Designing an antibody Fv against a cytoplasmic protein from Archangium

Target, possibly one domain of the Archangium protein: MFRRVRLNRMLGLGVVALAGLLTACGGELPQGGTAELASSAAALEAETARPKAMIVYSPKGKVSDDGFVNLGAPENLGGEVLEGNPQIFARIDYARGPVAAGLFKATKGKIRIHFPFTEHATILEGEVTLTDEAGNTHKYKAGDSYFIRQGQVILWEVKGKEVIKSFFNTVEAP

Starting Fv, with heavy chain (HC) and light chain (LC) each numbered sequentially: VH: EVQLVESGGGLVQPGGSLRLSCAASGLPLSVFVLRWVRQAPGKGLEWVSLIEVDGTTYYADSVKGRFIISRHNSKNILYLQMNSLRAEDTAVYFCARQFLNYTAPVWGQGTAVTVSA VL: DIQLTQSPSFLSASVGDRVTITCRASQGVSTTLAWYQQKPGRAPKLLIYAATFLKSGVPSRFSGSGSGTVFTLTISSLQPEDFATYYCQQLYSTPYTFGQGTKLEIK

All structures and outcomes here are computed, and none has been confirmed by experiment.

Candidate 1. The replacement is HC Tyr102→Thr, in CDR-H3. The tyrosine lies against target Pro116, Phe117 and Val171 and hydrogen-bonds to Asn169. Predicted change in binding: none. The Fv takes a different pose, with threonine reaching only Pro116, so the large ring appears dispensable. The starting Fv remains the working design.

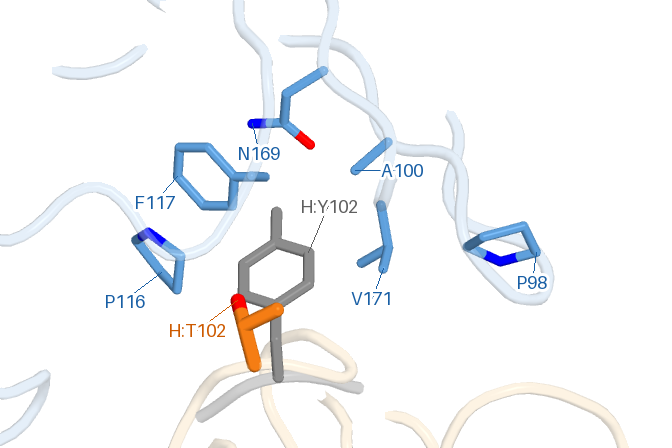
HC Tyr102→Thr near target Pro116, Phe117, Asn169 and Val171, with the old side chain gray, the new one orange and the target blue. Here and below, any dashes link polar atoms that lie close in one sampled model; the discussion ignores those that don't recur across predictions.

Candidate 2. HC Val53→Ile + HC Tyr102→Ser pairs a CDR-H2 valine that has no steady contact with the same tyrosine. Applied to this binder, the pair is predicted to benefit binding. In a new pose, HC Ile53 grazes target Ala95, while HC Ser102 rests on Pro116 and hydrogen-bonds to its backbone. A small hydroxyl side chain may fit closer there, though neither replacement is isolated. This becomes the working design.

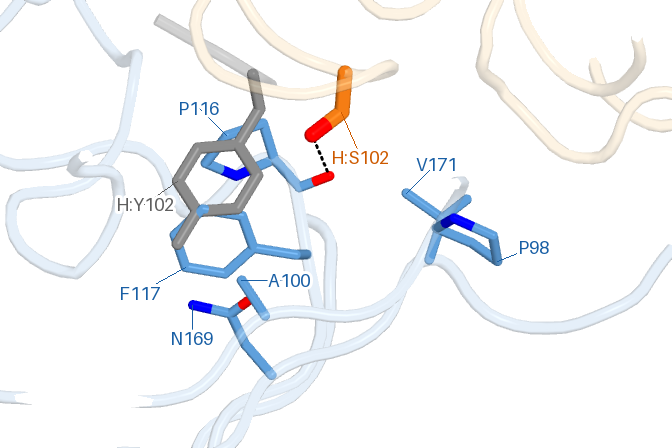
HC Tyr102→Ser with target Pro116, Phe117, Asn169 and Val171.

Candidate 3. LC Val29→Ile enlarges a CDR-L1 residue that only brushes target Pro174. Carrying it, the binder is essentially unchanged from the working design in predicted binding. The pose differs, but isoleucine makes the same faint contact, so the extra carbon seems to add little. Valine stays.

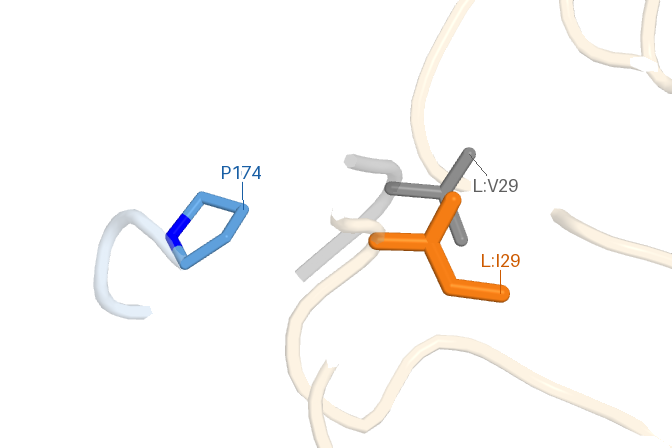
LC Val29→Ile beside target Pro174.

Candidate 4. LC Phe53→Asn removes a CDR-L2 ring that lies across target His114, Phe115 and Pro116. In the model, this mutant looks like a wash and is not kept. As the pose shifts, asparagine hydrogen-bonds to the backbone of target His114, and LC Tyr49 to that of Gly78. These polar contacts may offset the lost packing.

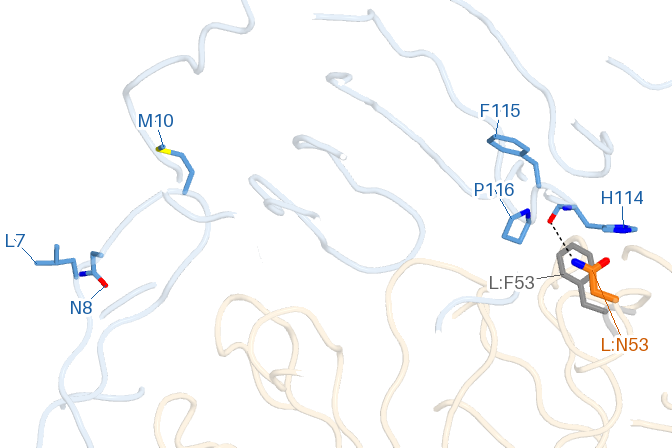
LC Phe53→Asn with target His114, Phe115 and Pro116.

Candidate 5. Next is HC Phe32→Gly + LC Val29→Gln + LC Leu54→Ile. Only the valine regularly meets the target, lightly, at Pro174. Introduce these and predicted binding declines, so they are discarded. The pose changes, but the contacts at these positions stay alike and do not explain the loss. Glycine might loosen CDR-H1, or glutamine might disturb CDR-L1.

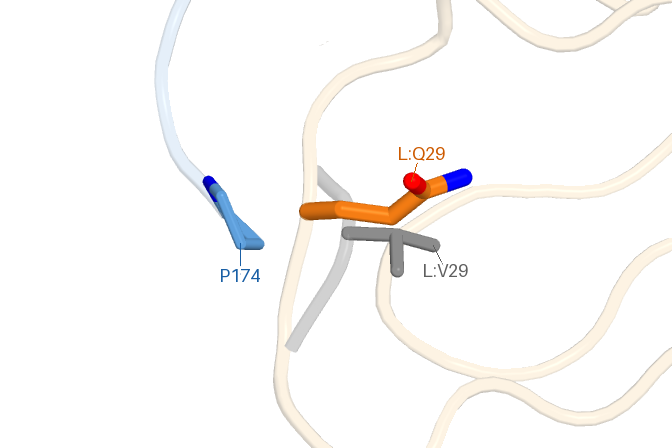
LC Val29→Gln beside target Pro174.

Candidate 6. In HC Ser30→Arg + HC Thr56→Arg + LC Tyr92→Lys, the serine has no steady partner, the threonine hydrogen-bonds to target Arg96, and the tyrosine rests on Pro174. This variant is one to drop, with weaker predicted binding. HC Arg56 brings positive charge close to target Arg96, and the salt bridge from HC Asp54 disappears. HC Arg30 and LC Lys92 only skim target Val69 and Pro174, respectively. Repulsion is a plausible cause, though lost ring packing may contribute.

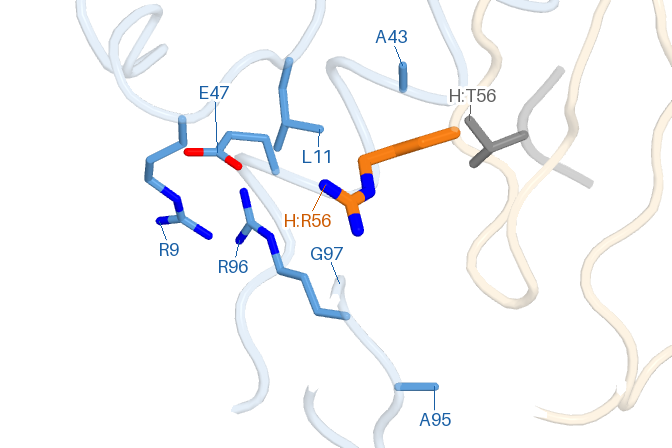
HC Thr56→Arg with target Ala95, Arg96 and Gly97.

Candidate 7. LC Tyr49→Pro alters a framework residue in slight contact with target Gly78. Direction of predicted binding: level. Proline finds no steady partner, and the pose shifts. HC Arg97 gains a hydrogen bond to the backbone of target Asn76 and HC Thr103 meets Pro116, while LC Thr32 leaves Val171 and LC Phe53 leaves Pro116. Gains and losses seem to cancel, and tyrosine stays.

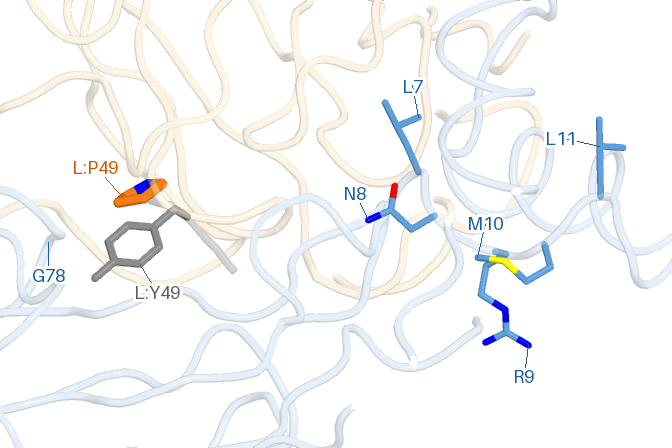
LC Tyr49→Pro with target Gly78 and the stretch from Leu7 to Leu11.

Candidate 8. HC Ser102→Arg + LC Thr94→Asn changes the serine bonded to the backbone of target Pro116 and a CDR-L3 threonine with no steady contact. The pair is predicted to be detrimental to binding and is set aside. Arginine lies against target Pro116 and Val171 without that bond, LC Phe53 loses Pro116, and LC Asn94 finds no partner. Since tyrosine is tolerated at HC 102, charge on this nonpolar patch is a likelier culprit than bulk, though the replacements are not separated.

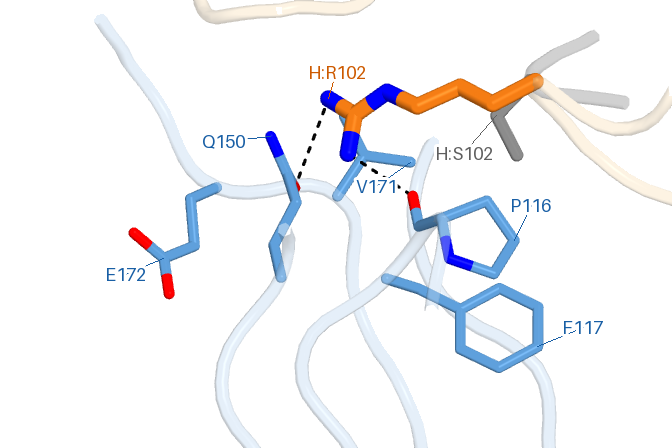
HC Ser102→Arg with target Pro116, Phe117 and Val171.

Candidate 9. LC Leu54→Arg puts charge at a CDR-L2 position with no regular target contact. With it, the binder is modelled to bind about as well as the working design, which stands. Arginine also stays out of contact, which probably explains the tolerance, although LC Tyr92 slips off target Pro174.

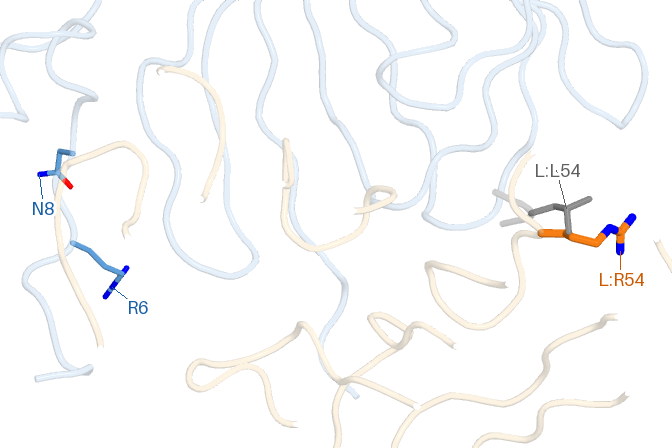
LC Leu54→Arg with target Arg6 and Asn8.

Candidate 10. HC Ser30→Arg now appears alone, replacing the unengaged CDR-H1 serine. The prediction looks like a draw, so serine stays. Arginine settles against target Val69 and LC Phe53 reaches Gly151, without evident benefit. This suggests that the decline in candidate 6 involves its other replacements.

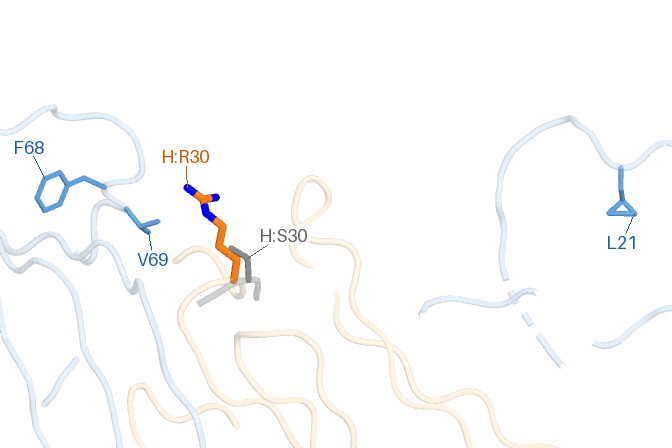
HC Ser30→Arg near target Phe68 and Val69.

Candidate 11. HC Leu100→Ile reshapes a CDR-H3 side chain nestled against target Ala100 and Phe117. Introduce it and there is no real shift in predicted binding. Isoleucine keeps both partners, and HC Asn101 gains a hydrogen bond to the backbone of target Pro98. Either aliphatic shape seems to suit this hydrophobic spot, and leucine is retained.

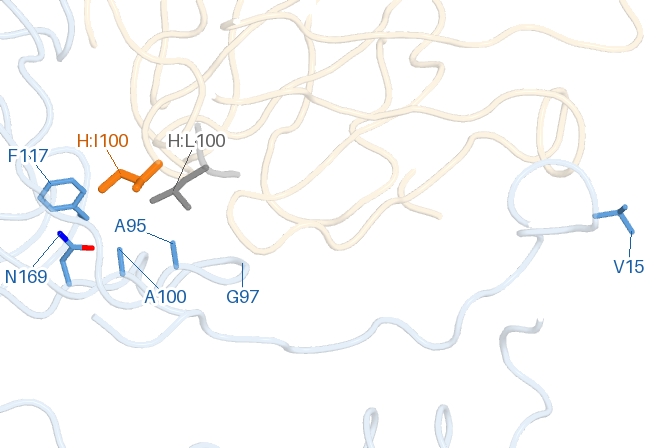
HC Leu100→Ile with target Ala100 and Phe117.

Candidate 12. HC Ser30→Leu + HC Leu100→Tyr + LC Tyr49→Arg changes the unengaged serine, the leucine on target Ala100 and Phe117, and the tyrosine grazing Gly78. This variant is rejected, with far weaker predicted binding. The pose differs, yet HC Tyr100 and LC Arg49 keep the old partners, and HC Leu30 brushes target Val69. The contacts leave the loss unexplained. Tyrosine may be too large or polar for a site that accepts leucine and isoleucine, but it is not tested alone.

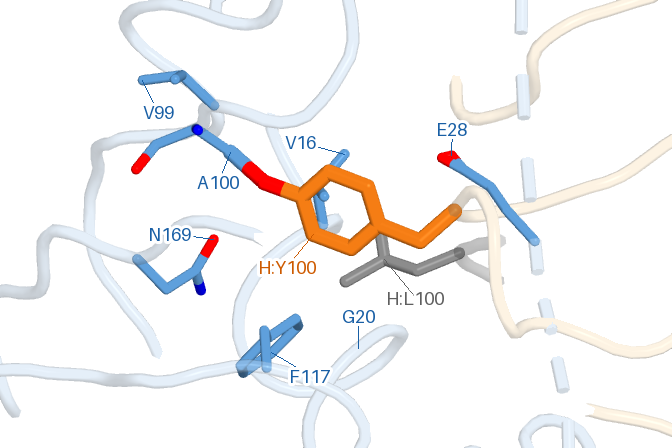
HC Leu100→Tyr with target Val99, Ala100, Phe117 and Asn169.

Candidate 13. LC Ser30→Ala + LC Phe53→Met removes a hydroxyl bonded to the backbone of target Glu172 and the ring covering His114 to Pro116. Direction of predicted binding: downward, so neither is kept. In a different pose, alanine lies against target Ala173 and Pro174, and methionine retains only His114. Unlike asparagine at LC 53, methionine offers no hydrogen bond in exchange for the ring. That loss, the missing serine bond, or both may be responsible.

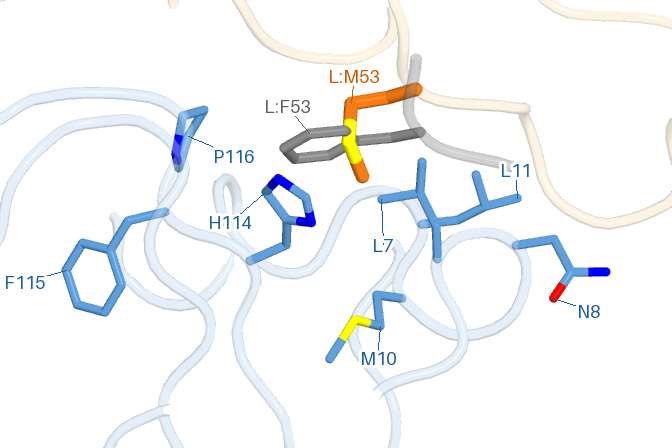
LC Phe53→Met with target His114, Phe115 and Pro116.

Candidate 14. In HC Phe32→Tyr + HC Asp54→Asn + LC Gly28→Asp, the phenylalanine has no steady contact, the aspartate forms a salt bridge with target Arg96, and the glycine skims Pro174. The set is predicted to be strongly detrimental and is discarded. HC Asn54 only brushes target Thr23, HC Tyr32 grazes Leu71, and LC Asp28 presses on Pro174. A neutral amide cannot replace the charge pairing, which is the likeliest explanation, although the other replacements may share the blame.

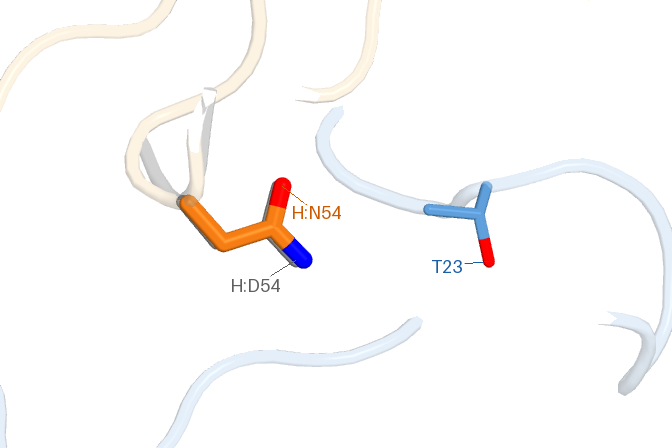
HC Asp54→Asn with target Thr23, the old binder laid onto the new pose.

Candidate 15. HC Thr103→Asn changes a CDR-H3 residue with no steady contact in the working design. Carrying it, the binder improves in predicted binding. Asparagine only lightly touches target Pro116 and Val171, but the pose shifts. HC Asn101 now hydrogen-bonds to the backbone of target Pro98 and meets Val171, LC Tyr49 bonds to the backbone of Gly78, and HC Ser102 loses its packing against Pro116. The benefit is probably indirect, through a reseated loop. This becomes the working design.

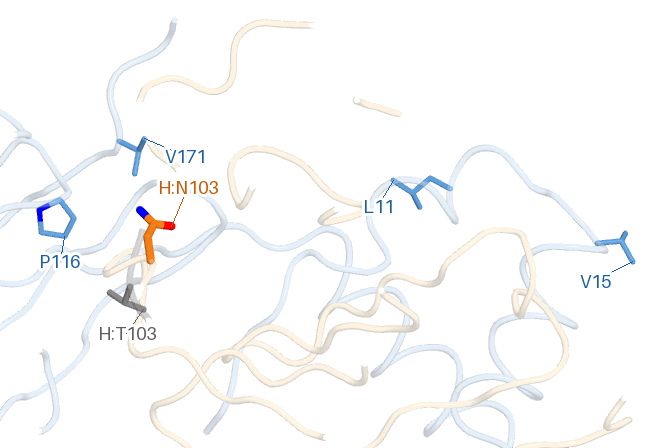
HC Thr103→Asn with target Pro116 and Val171.

Candidate 16. HC Ile53→Val + HC Gln98→Ser + LC Val29→Ile changes an isoleucine grazing target Ile92 and Ala95, a CDR-H3 glutamine without steady contact, and the valine brushing Pro174. In the model, this mutant looks like an improvement and is adopted. The restored HC Val53 sits against target Ala95, HC Ser98 has no partner, and LC Ile29 still only brushes Pro174. HC Asn101 loses target Val171, and LC Tyr49 its bond to Gly78. A closer fit at HC 53 or a subtle change in CDR-H3 may help, but neither is isolated.

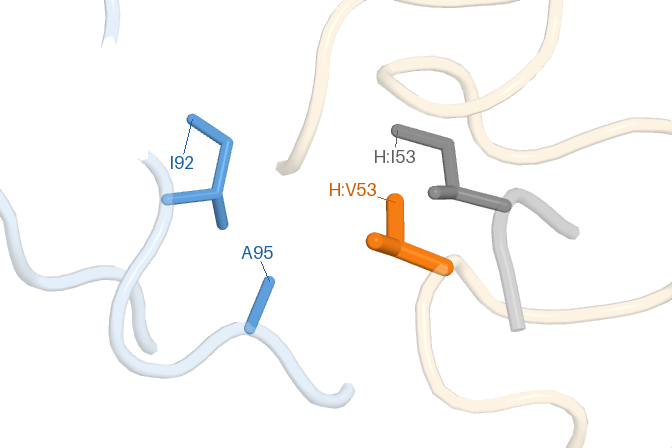
HC Ile53→Val with target Ile92 and Ala95.

Candidate 16 is the best design overall, with a confidently modelled interface and far better predicted binding than the start. It carries HC Gln98→Ser + HC Tyr102→Ser + HC Thr103→Asn + LC Val29→Ile.

Final sequences: VH: EVQLVESGGGLVQPGGSLRLSCAASGLPLSVFVLRWVRQAPGKGLEWVSLIEVDGTTYYADSVKGRFIISRHNSKNILYLQMNSLRAEDTAVYFCARSFLNSNAPVWGQGTAVTVSA VL: DIQLTQSPSFLSASVGDRVTITCRASQGISTTLAWYQQKPGRAPKLLIYAATFLKSGVPSRFSGSGSGTVFTLTISSLQPEDFATYYCQQLYSTPYTFGQGTKLEIK

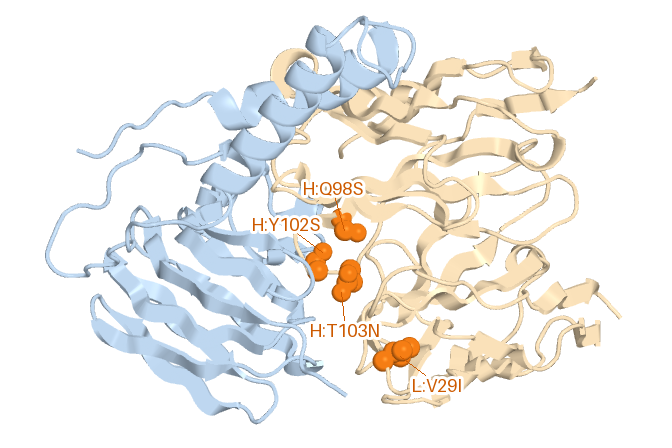
The final complex, with the target pale blue, the binder pale orange and side chains that differ from the start as orange spheres.

For this target, the predictions favor an acid at HC 54 and a neutral hydroxyl at HC 56, both facing target Arg96. They favor nonpolar coverage of target Val69, Leu71 and Leu77 by CDR-H1 and HC Phe99, and of Ala95 by HC Val53. HC 100, against target Ile92 and Ala100, suits leucine or isoleucine. Compact polar residues do well further along CDR-H3: Asn101, bonded to target Pro98 and Asn169, followed by Ser102 and Asn103.

On the light chain, the preferred design uses Ser30 and Thr31 to hydrogen-bond to target Gln150, with the serine also reaching the Glu172 backbone. LC Thr32 and Tyr92 cover target Val171 and Pro174. LC 53 accepts either a phenylalanine ring across target His114 to Pro116 or an asparagine bonded to the backbone.

The predictions argue against placing positive charge beside target Arg96, neutralizing HC Asp54, putting tyrosine at HC 100 or arginine at HC 102, and removing the LC Ser30 hydroxyl. Each of these warnings is an inference from replacements made in combination.